Designing a minibinder against a DUF960 family protein

The surface that this binder covers, on a DUF960 family protein from Turicibacter sanguinis, has two parts. One is the strand at the very start of the target chain, whose backbone edge is available for pairing. The other is a neighbouring helix that presents a mixture of hydrophobic and polar side chains. All structures and outcomes here come from modelling, so the effects are likely but have not been checked by experiment.

Target sequence: MKRYLTSGVNEKVPIQIQLFCWNEYDKCNQNQESDYLHIFRIEAIQEVVGYKLNIIHEQEQPLYSCSHQINWNSLIDVDKIYIIKQDDYEIMLLAEEY

Starting binder, 83 residues: QRFEEIIEAYILYGGPNWNLSFEDLDTGAEYLVKYDKDKKIFIVTDVNDNNKKYIFKSKDEAVDFLEEHIDEDNFELILEVDQ

Co-folded model of the target and the binder:
């Protein structure tokens, strides 16, 4: 299975976030039936020093939602990423590219 | 260092069935990188040279190999998942 990303993802989404989301997608697919659309919402949580990212993985059918926090120390200009599942490939894209 | 960031993220977040494909967009050189977490080795496959395999026991060696063979400023990364 090949996994593609758009030029927008390549430009705006740090590789650590990309691979984190792909791994969460894999865990979801192993534990339950997978929807064709997976949504990753990214929220910055301000700390006393720096901040964390809250990443919320969602799908609609079957209903699934799981949140994770990761330490982060740079600006991120993305608040929503999609993974679209097709029969013979999967693609990560920005919500604005959908 | 772009390749170092990618390989570090792969070690940290990667699944057991993953391969990372690095393709030089100028030359067409293509390498598959697999990290075996149990053995803590990197298996690098030269796709264009009859899938010749190189085994590295460290992140730094695998990164150095990629830097020697792929243009860090002009490459395509594809995540391949077995099965």
């Amino acid at each position: 299975m090949k996994r593609y990303l758009t030029s927008g993802v390549n430009e705006k989404v740090p590789i650590q976030i990309q691979l984190f989301c792909w791994n969460e997608y894999d865990k979801c697919n192993q534990n339950q039936e997978s929807d064709y659309l997976h949504i990753f919402r990214i929220e910055a949580i301000q700390e006393v020093v720096g901040y964390k990212l809250n990443i919320i993985h969602e799908q609609e059918q079957p209903l699934y939602s799981c949140s994770h926090q990761i330490n982060w120390n740079s600006l991120i200009d993305v608040d929503k990423i999609y993974i679209i599942k097709q029969d013979d490939y999967e693609i990560m894209l920005l919500a604005e590219e959908y | 260092q772009r390749f170092e960031e990618i390989i570090e993220a792969y070690i940290l977040y990667g699944g057991p069935n993953w391969n990372l494909s690095f393709e030089d967009l100028d030359t067409g050189a293509e390498y598959l990188v697999k990290y075996d977490k149990d053995k803590k080795i990197f298996i690098v496959t030269d796709v264009n040279d009859n899938n010749k395999k190189y085994i590295f026991k460290s992140k730094d060696e695998a990164v150095d190999f990629l830097e020697e063979h792929i243009d860090e400023d002009n490459f395509e990364l594809i995540l391949e998942v077995d099965q």

The binder meets the target helix with I6, A9 and Y13 from its first helix and W18 from its first strand. I6 rests against target I15, while W18 lies over target L19, W22 and N23 and hydrogen bonds to target D26. The binder's fifth strand, including residues 78 to 81, runs alongside target M1, K2 and R3. Each round makes one swap in the binder and compares the result with the baseline, the best design up to that point.

Round 1 tries V81I in the fifth strand. The valine lies against target R3, and its backbone hydrogen bonds to that of target M1. Predicted affinity falls. Isoleucine keeps both interactions, so the contacts do not explain the loss, and the baseline retains valine.

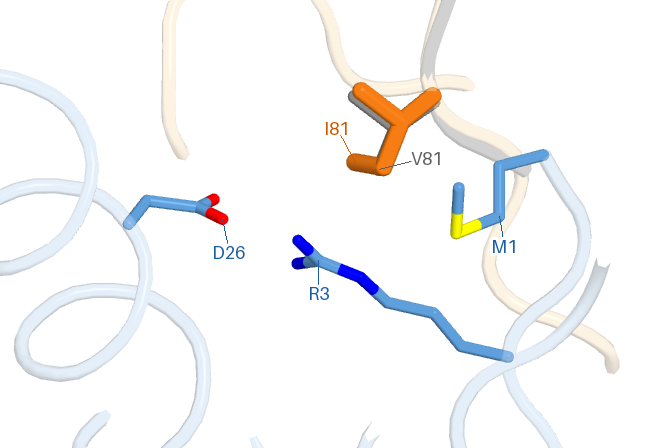
V81I beside target M1, R3 and D26, with the old side chain in gray, the new one in orange and the target's residues in blue. The close-ups each come from a single predicted structure, whose polar contacts are dashed; the text goes by what most predictions agree on, which may be fewer bonds.

Round 2 makes L79V in the same strand. The leucine pairs its backbone with target R3 and rests its side chain on R3 and W22. The swap is predicted to be damaging. Valine only grazes target R3 and L19, and the backbone bonds to target R3 and M1 both disappear. Binder E80 also leaves target K2, and binder A9 leaves target L19. The shorter side chain probably cannot reach W22, which loosens the strand's hold.

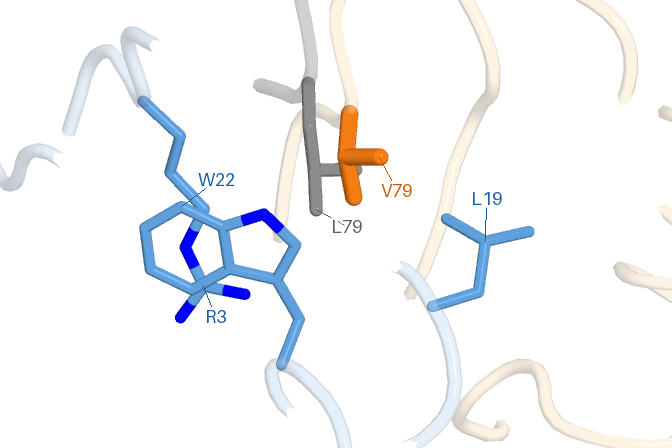
L79V with target R3, L19 and W22.

In round 3 the swap is E5A, in the first helix, where the glutamate just brushes target I15. Predicted affinity decreases. Alanine makes only glancing contact with target I15 and Q16. So little changes at the interface that the cause is unclear, though the lost negative charge is a candidate.

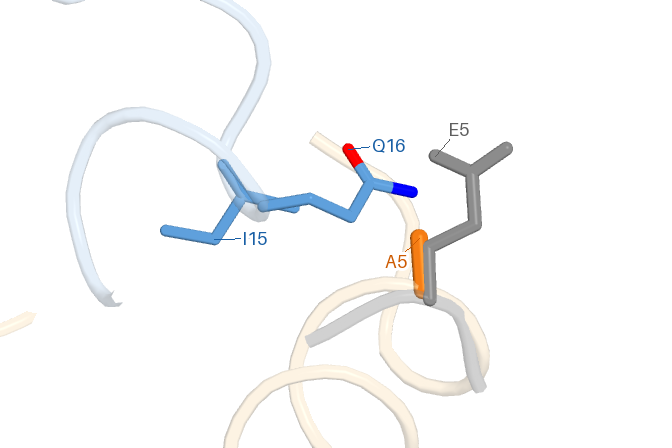
E5A near target I15 and Q16.

Round 4 tests D82E, at a loop position near the binder's end that has no lasting contact with the target. The change is predicted to be tolerated, with essentially no gain or loss. Glutamate keeps the charge and likewise stays clear of the target. The baseline keeps its aspartate.

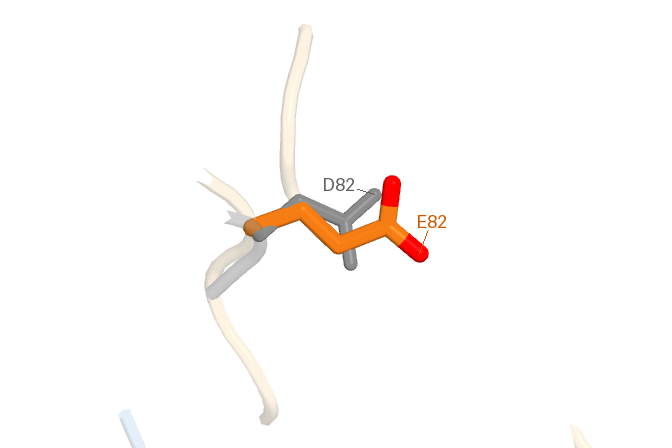
D82E, with no target residue near enough to draw.

Round 5 puts an aromatic ring in place of the leucine that touches target R3 and W22, with L79Y. Predicted affinity falls. Tyrosine preserves the leucine's interactions, reaches target L5, I15 and L19, and hydrogen bonds to target Q18. Elsewhere, however, binder A9 loses target L19, Y13 loses target F20, and W18 loses target N23. The ring seems to make room for itself at its neighbours' expense, so a residue can touch more of the target while the whole design fits less well.

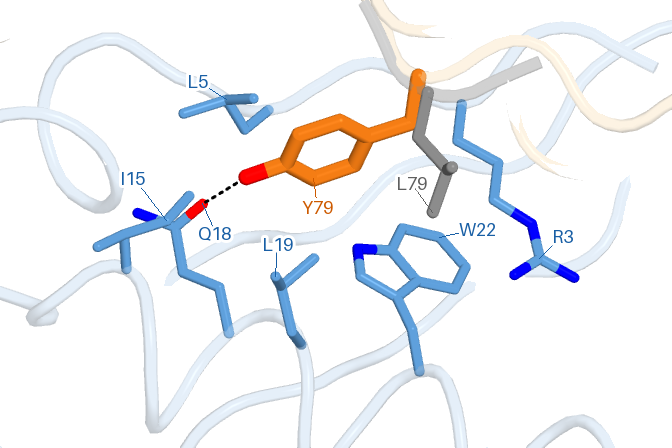
L79Y among target R3, L5, I15, Q18, L19 and W22.

Y13L is the swap in round 6. This tyrosine in the first helix covers target Q16, L19 and F20, and its backbone hydrogen bonds to target N23. The result is a decrease in predicted affinity. Leucine touches target L19 and N23 but gives up Q16, F20 and the hydrogen bond, and target L19 now meets binder L79 in place of A9. A broad, flat ring probably spans this stretch of helix better than an aliphatic chain can.

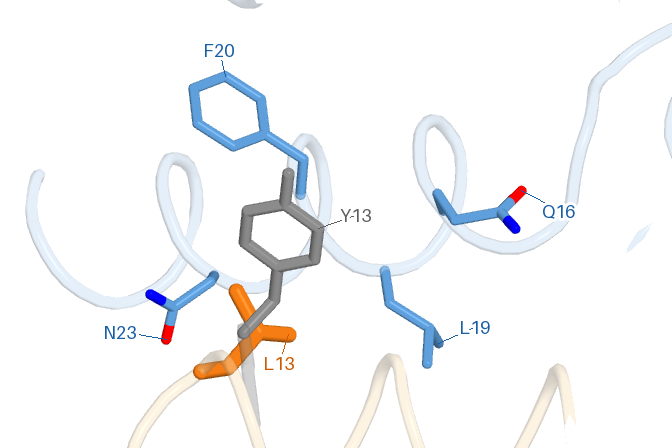
Y13L facing target Q16, L19, F20 and N23.

Round 7 revisits the glutamate that skims target I15, with E5Q. This is predicted to be damaging. Glutamine has nearly the same shape and makes the same faint contact. Since both alanine and glutamine remove the charge, it may be the charge that matters, although the contacts cannot confirm this.

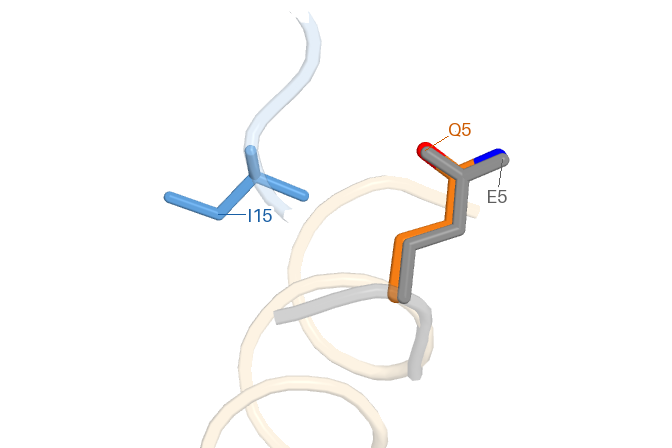
E5Q next to target I15.

Round 8 makes Q1R at the binder's flexible first residue, which forms no persistent contact with the target. Predicted affinity rises. Arginine does not engage the target either, so the gain has no explanation at the interface. Q1R joins the baseline.

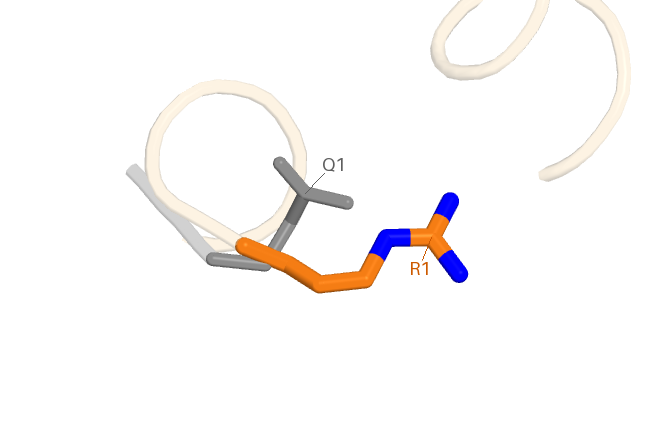
Q1R, with no target residue within drawing range.

Round 9 tries A9E. The alanine's methyl group nestles among target I15, Q16 and L19. Predicted affinity falls sharply, and the model can no longer place the binder reliably. The likely problem is space, since the two helices approach closely here. Burying a charge beside isoleucine and leucine would add to the cost.

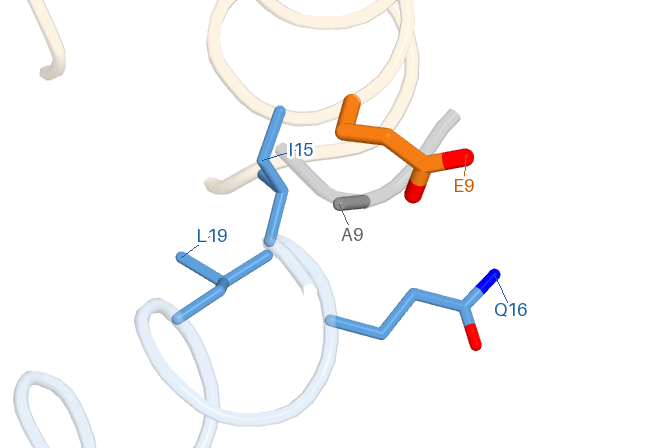
A9E with target I15, Q16 and L19.

In round 10, Y13M replaces the ring that lies over target Q16, L19 and F20. The swap is predicted to be severely damaging, and no dependable binding arrangement emerges. Methionine is hydrophobic but narrow and flexible. Taken with the leucine result, this suggests that the site needs the shape of the ring as well as its nonpolar surface.

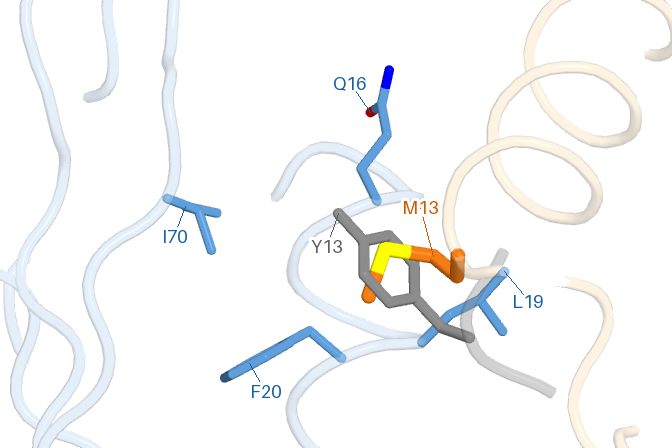
Y13M with target Q16, L19, F20 and I70.

Round 11 tests V81E, at the valine that pairs with target M1 and leans on R3. There is a large decrease in predicted affinity, and the binder's position becomes uncertain. A glutamate near an arginine might look attractive, but valine is a compact branched residue well suited to strands. As even isoleucine does worse, a close steric fit is the plausible requirement.

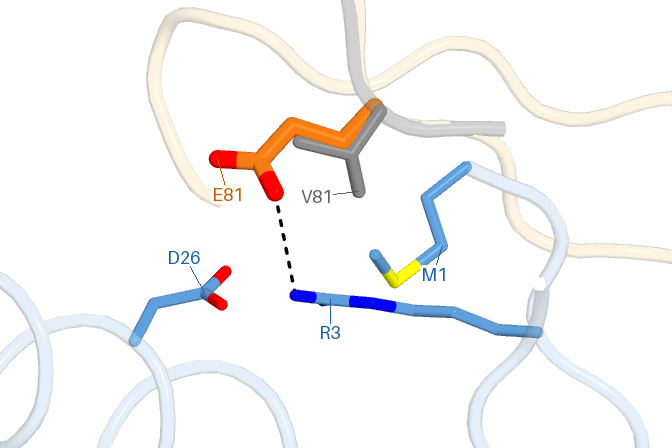
V81E near target M1, R3 and D26.

Round 12 makes L79F, again at the leucine resting on target R3 and W22. Predicted affinity drops steeply, leaving no trustworthy model of the complex. Phenylalanine presumably crowds the site as tyrosine does, without a hydroxyl to offer target Q18 in compensation. Leucine appears to be the size that fits, with valine too short and the rings too bulky.

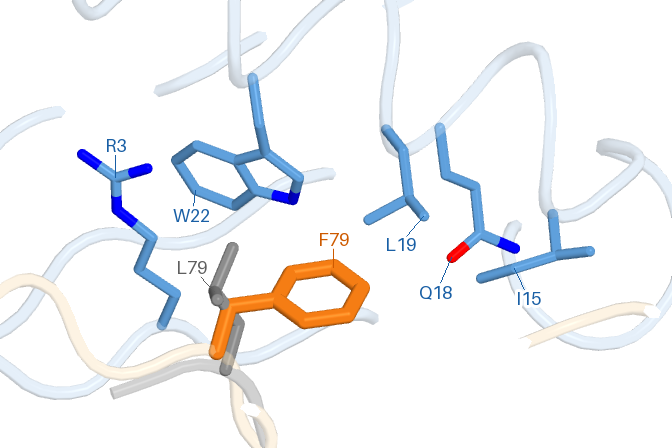
L79F among target R3, I15, Q18, L19 and W22.

The swap in round 13 is E80A, in the fifth strand, where the glutamate lies alongside target K2. It is predicted to be highly damaging. Alanine loses K2 and merely brushes target M1, and binder A9 slips off target L19. A long acidic side chain suits a lysine neighbour in both shape and charge, and alanine probably forfeits both benefits.

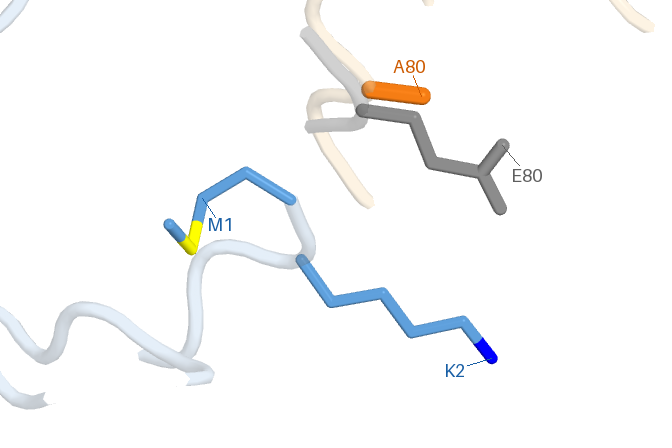
E80A beside target M1 and K2.

Round 14 tries G14M in the loop just after the first helix. The glycine has no regular contact with the target. Predicted affinity decreases greatly, and the model fails to settle on a bound position. Glycine can adopt backbone angles that other residues resist, so it may be needed for the turn between binder Y13 and W18. A side chain here might also collide with the target helix.

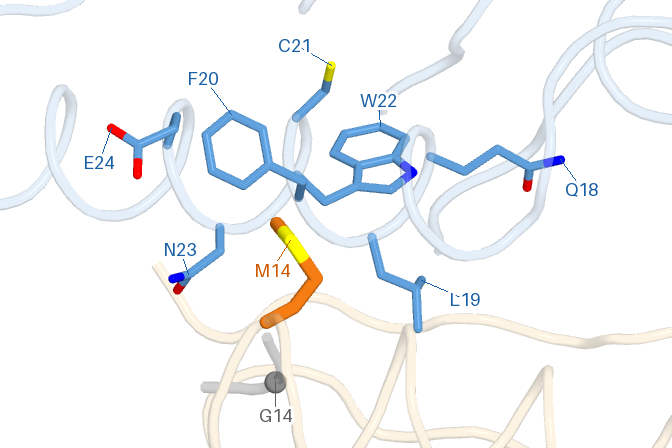
G14M laid onto the earlier design's pose, with target Q18 through E24.

Round 15 makes I78R, changing a fifth-strand isoleucine that sits against target K2. A large fall in predicted affinity follows. Arginine finds no stable partner, the backbone bond from binder L79 to target R3 is lost, and binder E80 and A9 part from target K2 and L19 respectively. Bringing a positive charge close to target K2 and R3 probably disrupts the strand pairing.

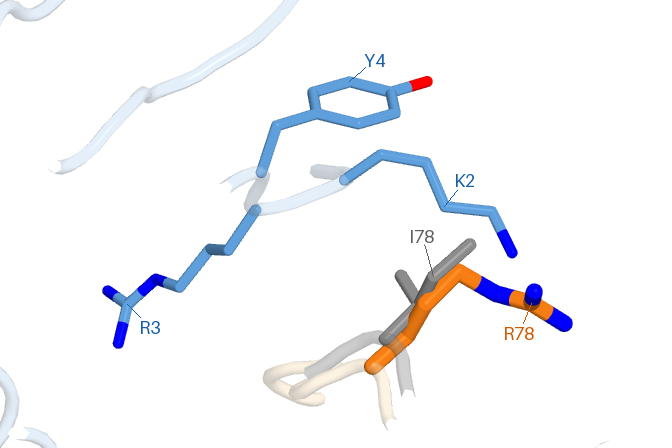
I78R near target K2, R3 and Y4.

Round 16 tests A9L, at the alanine tucked against target I15, Q16 and L19. The model predicts severe damage and offers no convincing placement of the binder. Leucine matches the hydrophobic surroundings, yet it fares badly just as glutamate does. That points to size as the main constraint.

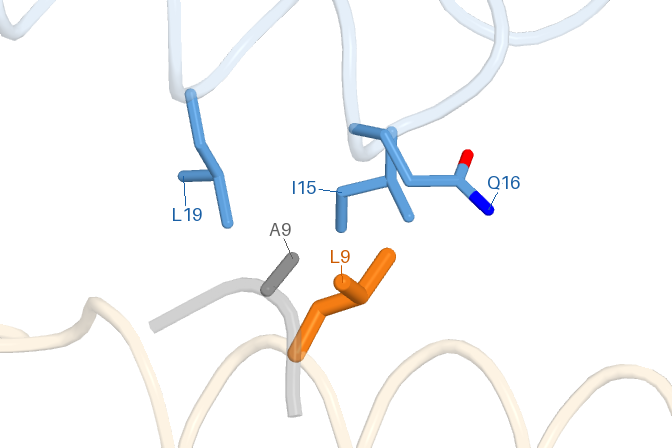
A9L with target I15, Q16 and L19.

In round 17, G14A adds just a methyl group to the loop glycine, which itself makes no sustained target contact. Predicted affinity falls a long way, and the bound arrangement is again unresolved. With both a small and a large side chain so costly, the likeliest reading is that this turn needs glycine's backbone freedom or has no room for any side chain.

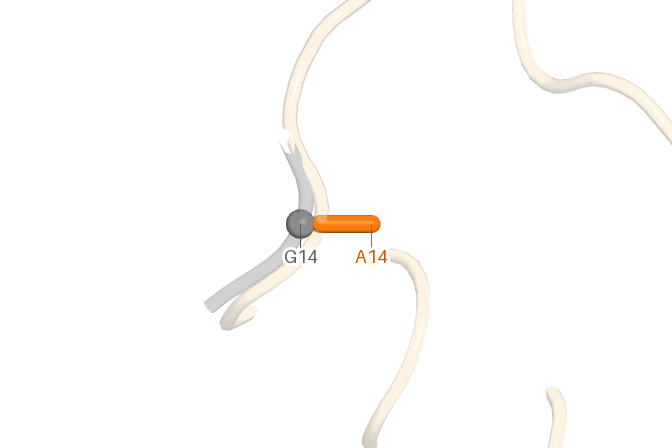
G14A, with no target residue close enough to show.

Round 18 makes K59A in the binder's second helix, where the lysine does not engage the target. The swap is predicted to be advantageous. Alanine is also off the interface, but binder I78 now reaches target Y4, while binder A9 loses target L19. Alanine favors helices and might steady the fold, though the contacts do not show how the effect travels. Evidently, losing the L19 contact need not be costly by itself. K59A is carried forward alongside Q1R.

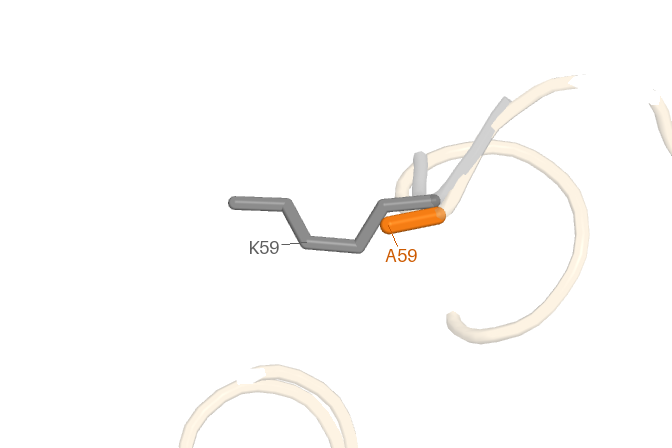
K59A, with no target residue nearby to draw.

Round 19 tries G15R, at a binder loop glycine that only skims target N23. Predicted affinity increases. Arginine lies along target N23 and D26 and hydrogen bonds to N23 and Q30. Binder A9 regains target L19, while binder E5 gives up a contact with target I15 and a hydrogen bond to Q16 that it has in the baseline. A long, positively charged hydrogen bond donor is a natural match for these amides and the acidic D26, which probably accounts for the gain. G15R is kept.

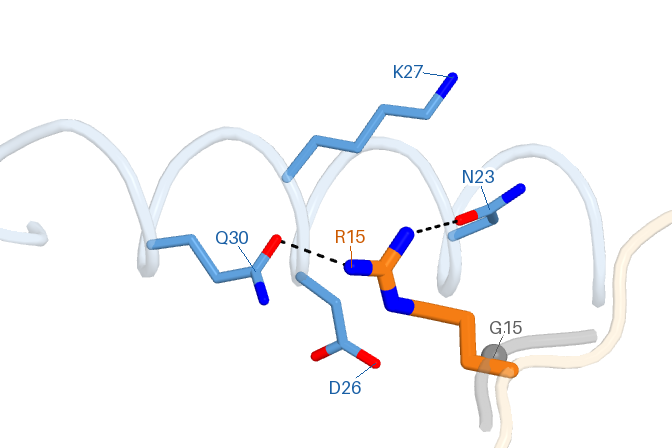
G15R with target N23, D26, K27 and Q30.

The best design overall combines Q1R, K59A and G15R. Its predicted affinity is far higher than that of the starting binder, and its interface is modelled with confidence.

Final binder: RRFEEIIEAYILYGRPNWNLSFEDLDTGAEYLVKYDKDKKIFIVTDVNDNNKKYIFKSADEAVDFLEEHIDEDNFELILEVDQ

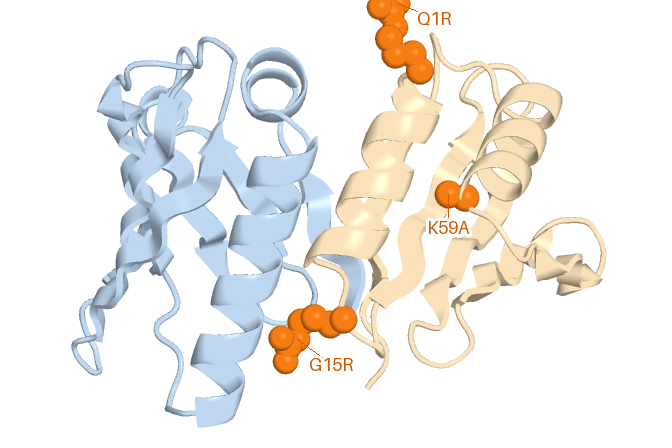
The whole final complex, with the target in pale blue, the binder in pale orange and the side chains that differ from the start as orange spheres.

Along the target's opening strand, the predictions favor a binder strand that pairs its backbone with target M1 and R3. That strand does best with hydrophobic I78 against target K2 and Y4, acidic E80 beside K2, compact V81 on R3, and medium-sized L79 reaching W22. Along the target helix, they favor a very small residue at binder position 9 and an aromatic ring at 13, followed by glycine at 14 and an arginine at 15 that reaches the polar patch of target N23, D26 and Q30. Binder I6 and W18 also carry the interface, though neither is varied here. Glutamate is preferred at binder position 5, and arginine at 1 and alanine at 59 help for reasons that remain uncertain.

The changes to avoid, according to the predictions, are added bulk at binder positions 9 and 81, a ring or a shorter chain at 79, loss of the ring at 13, and a side chain at 14. Beside target K2, the predictions also argue against adding a positive charge or removing the glutamate.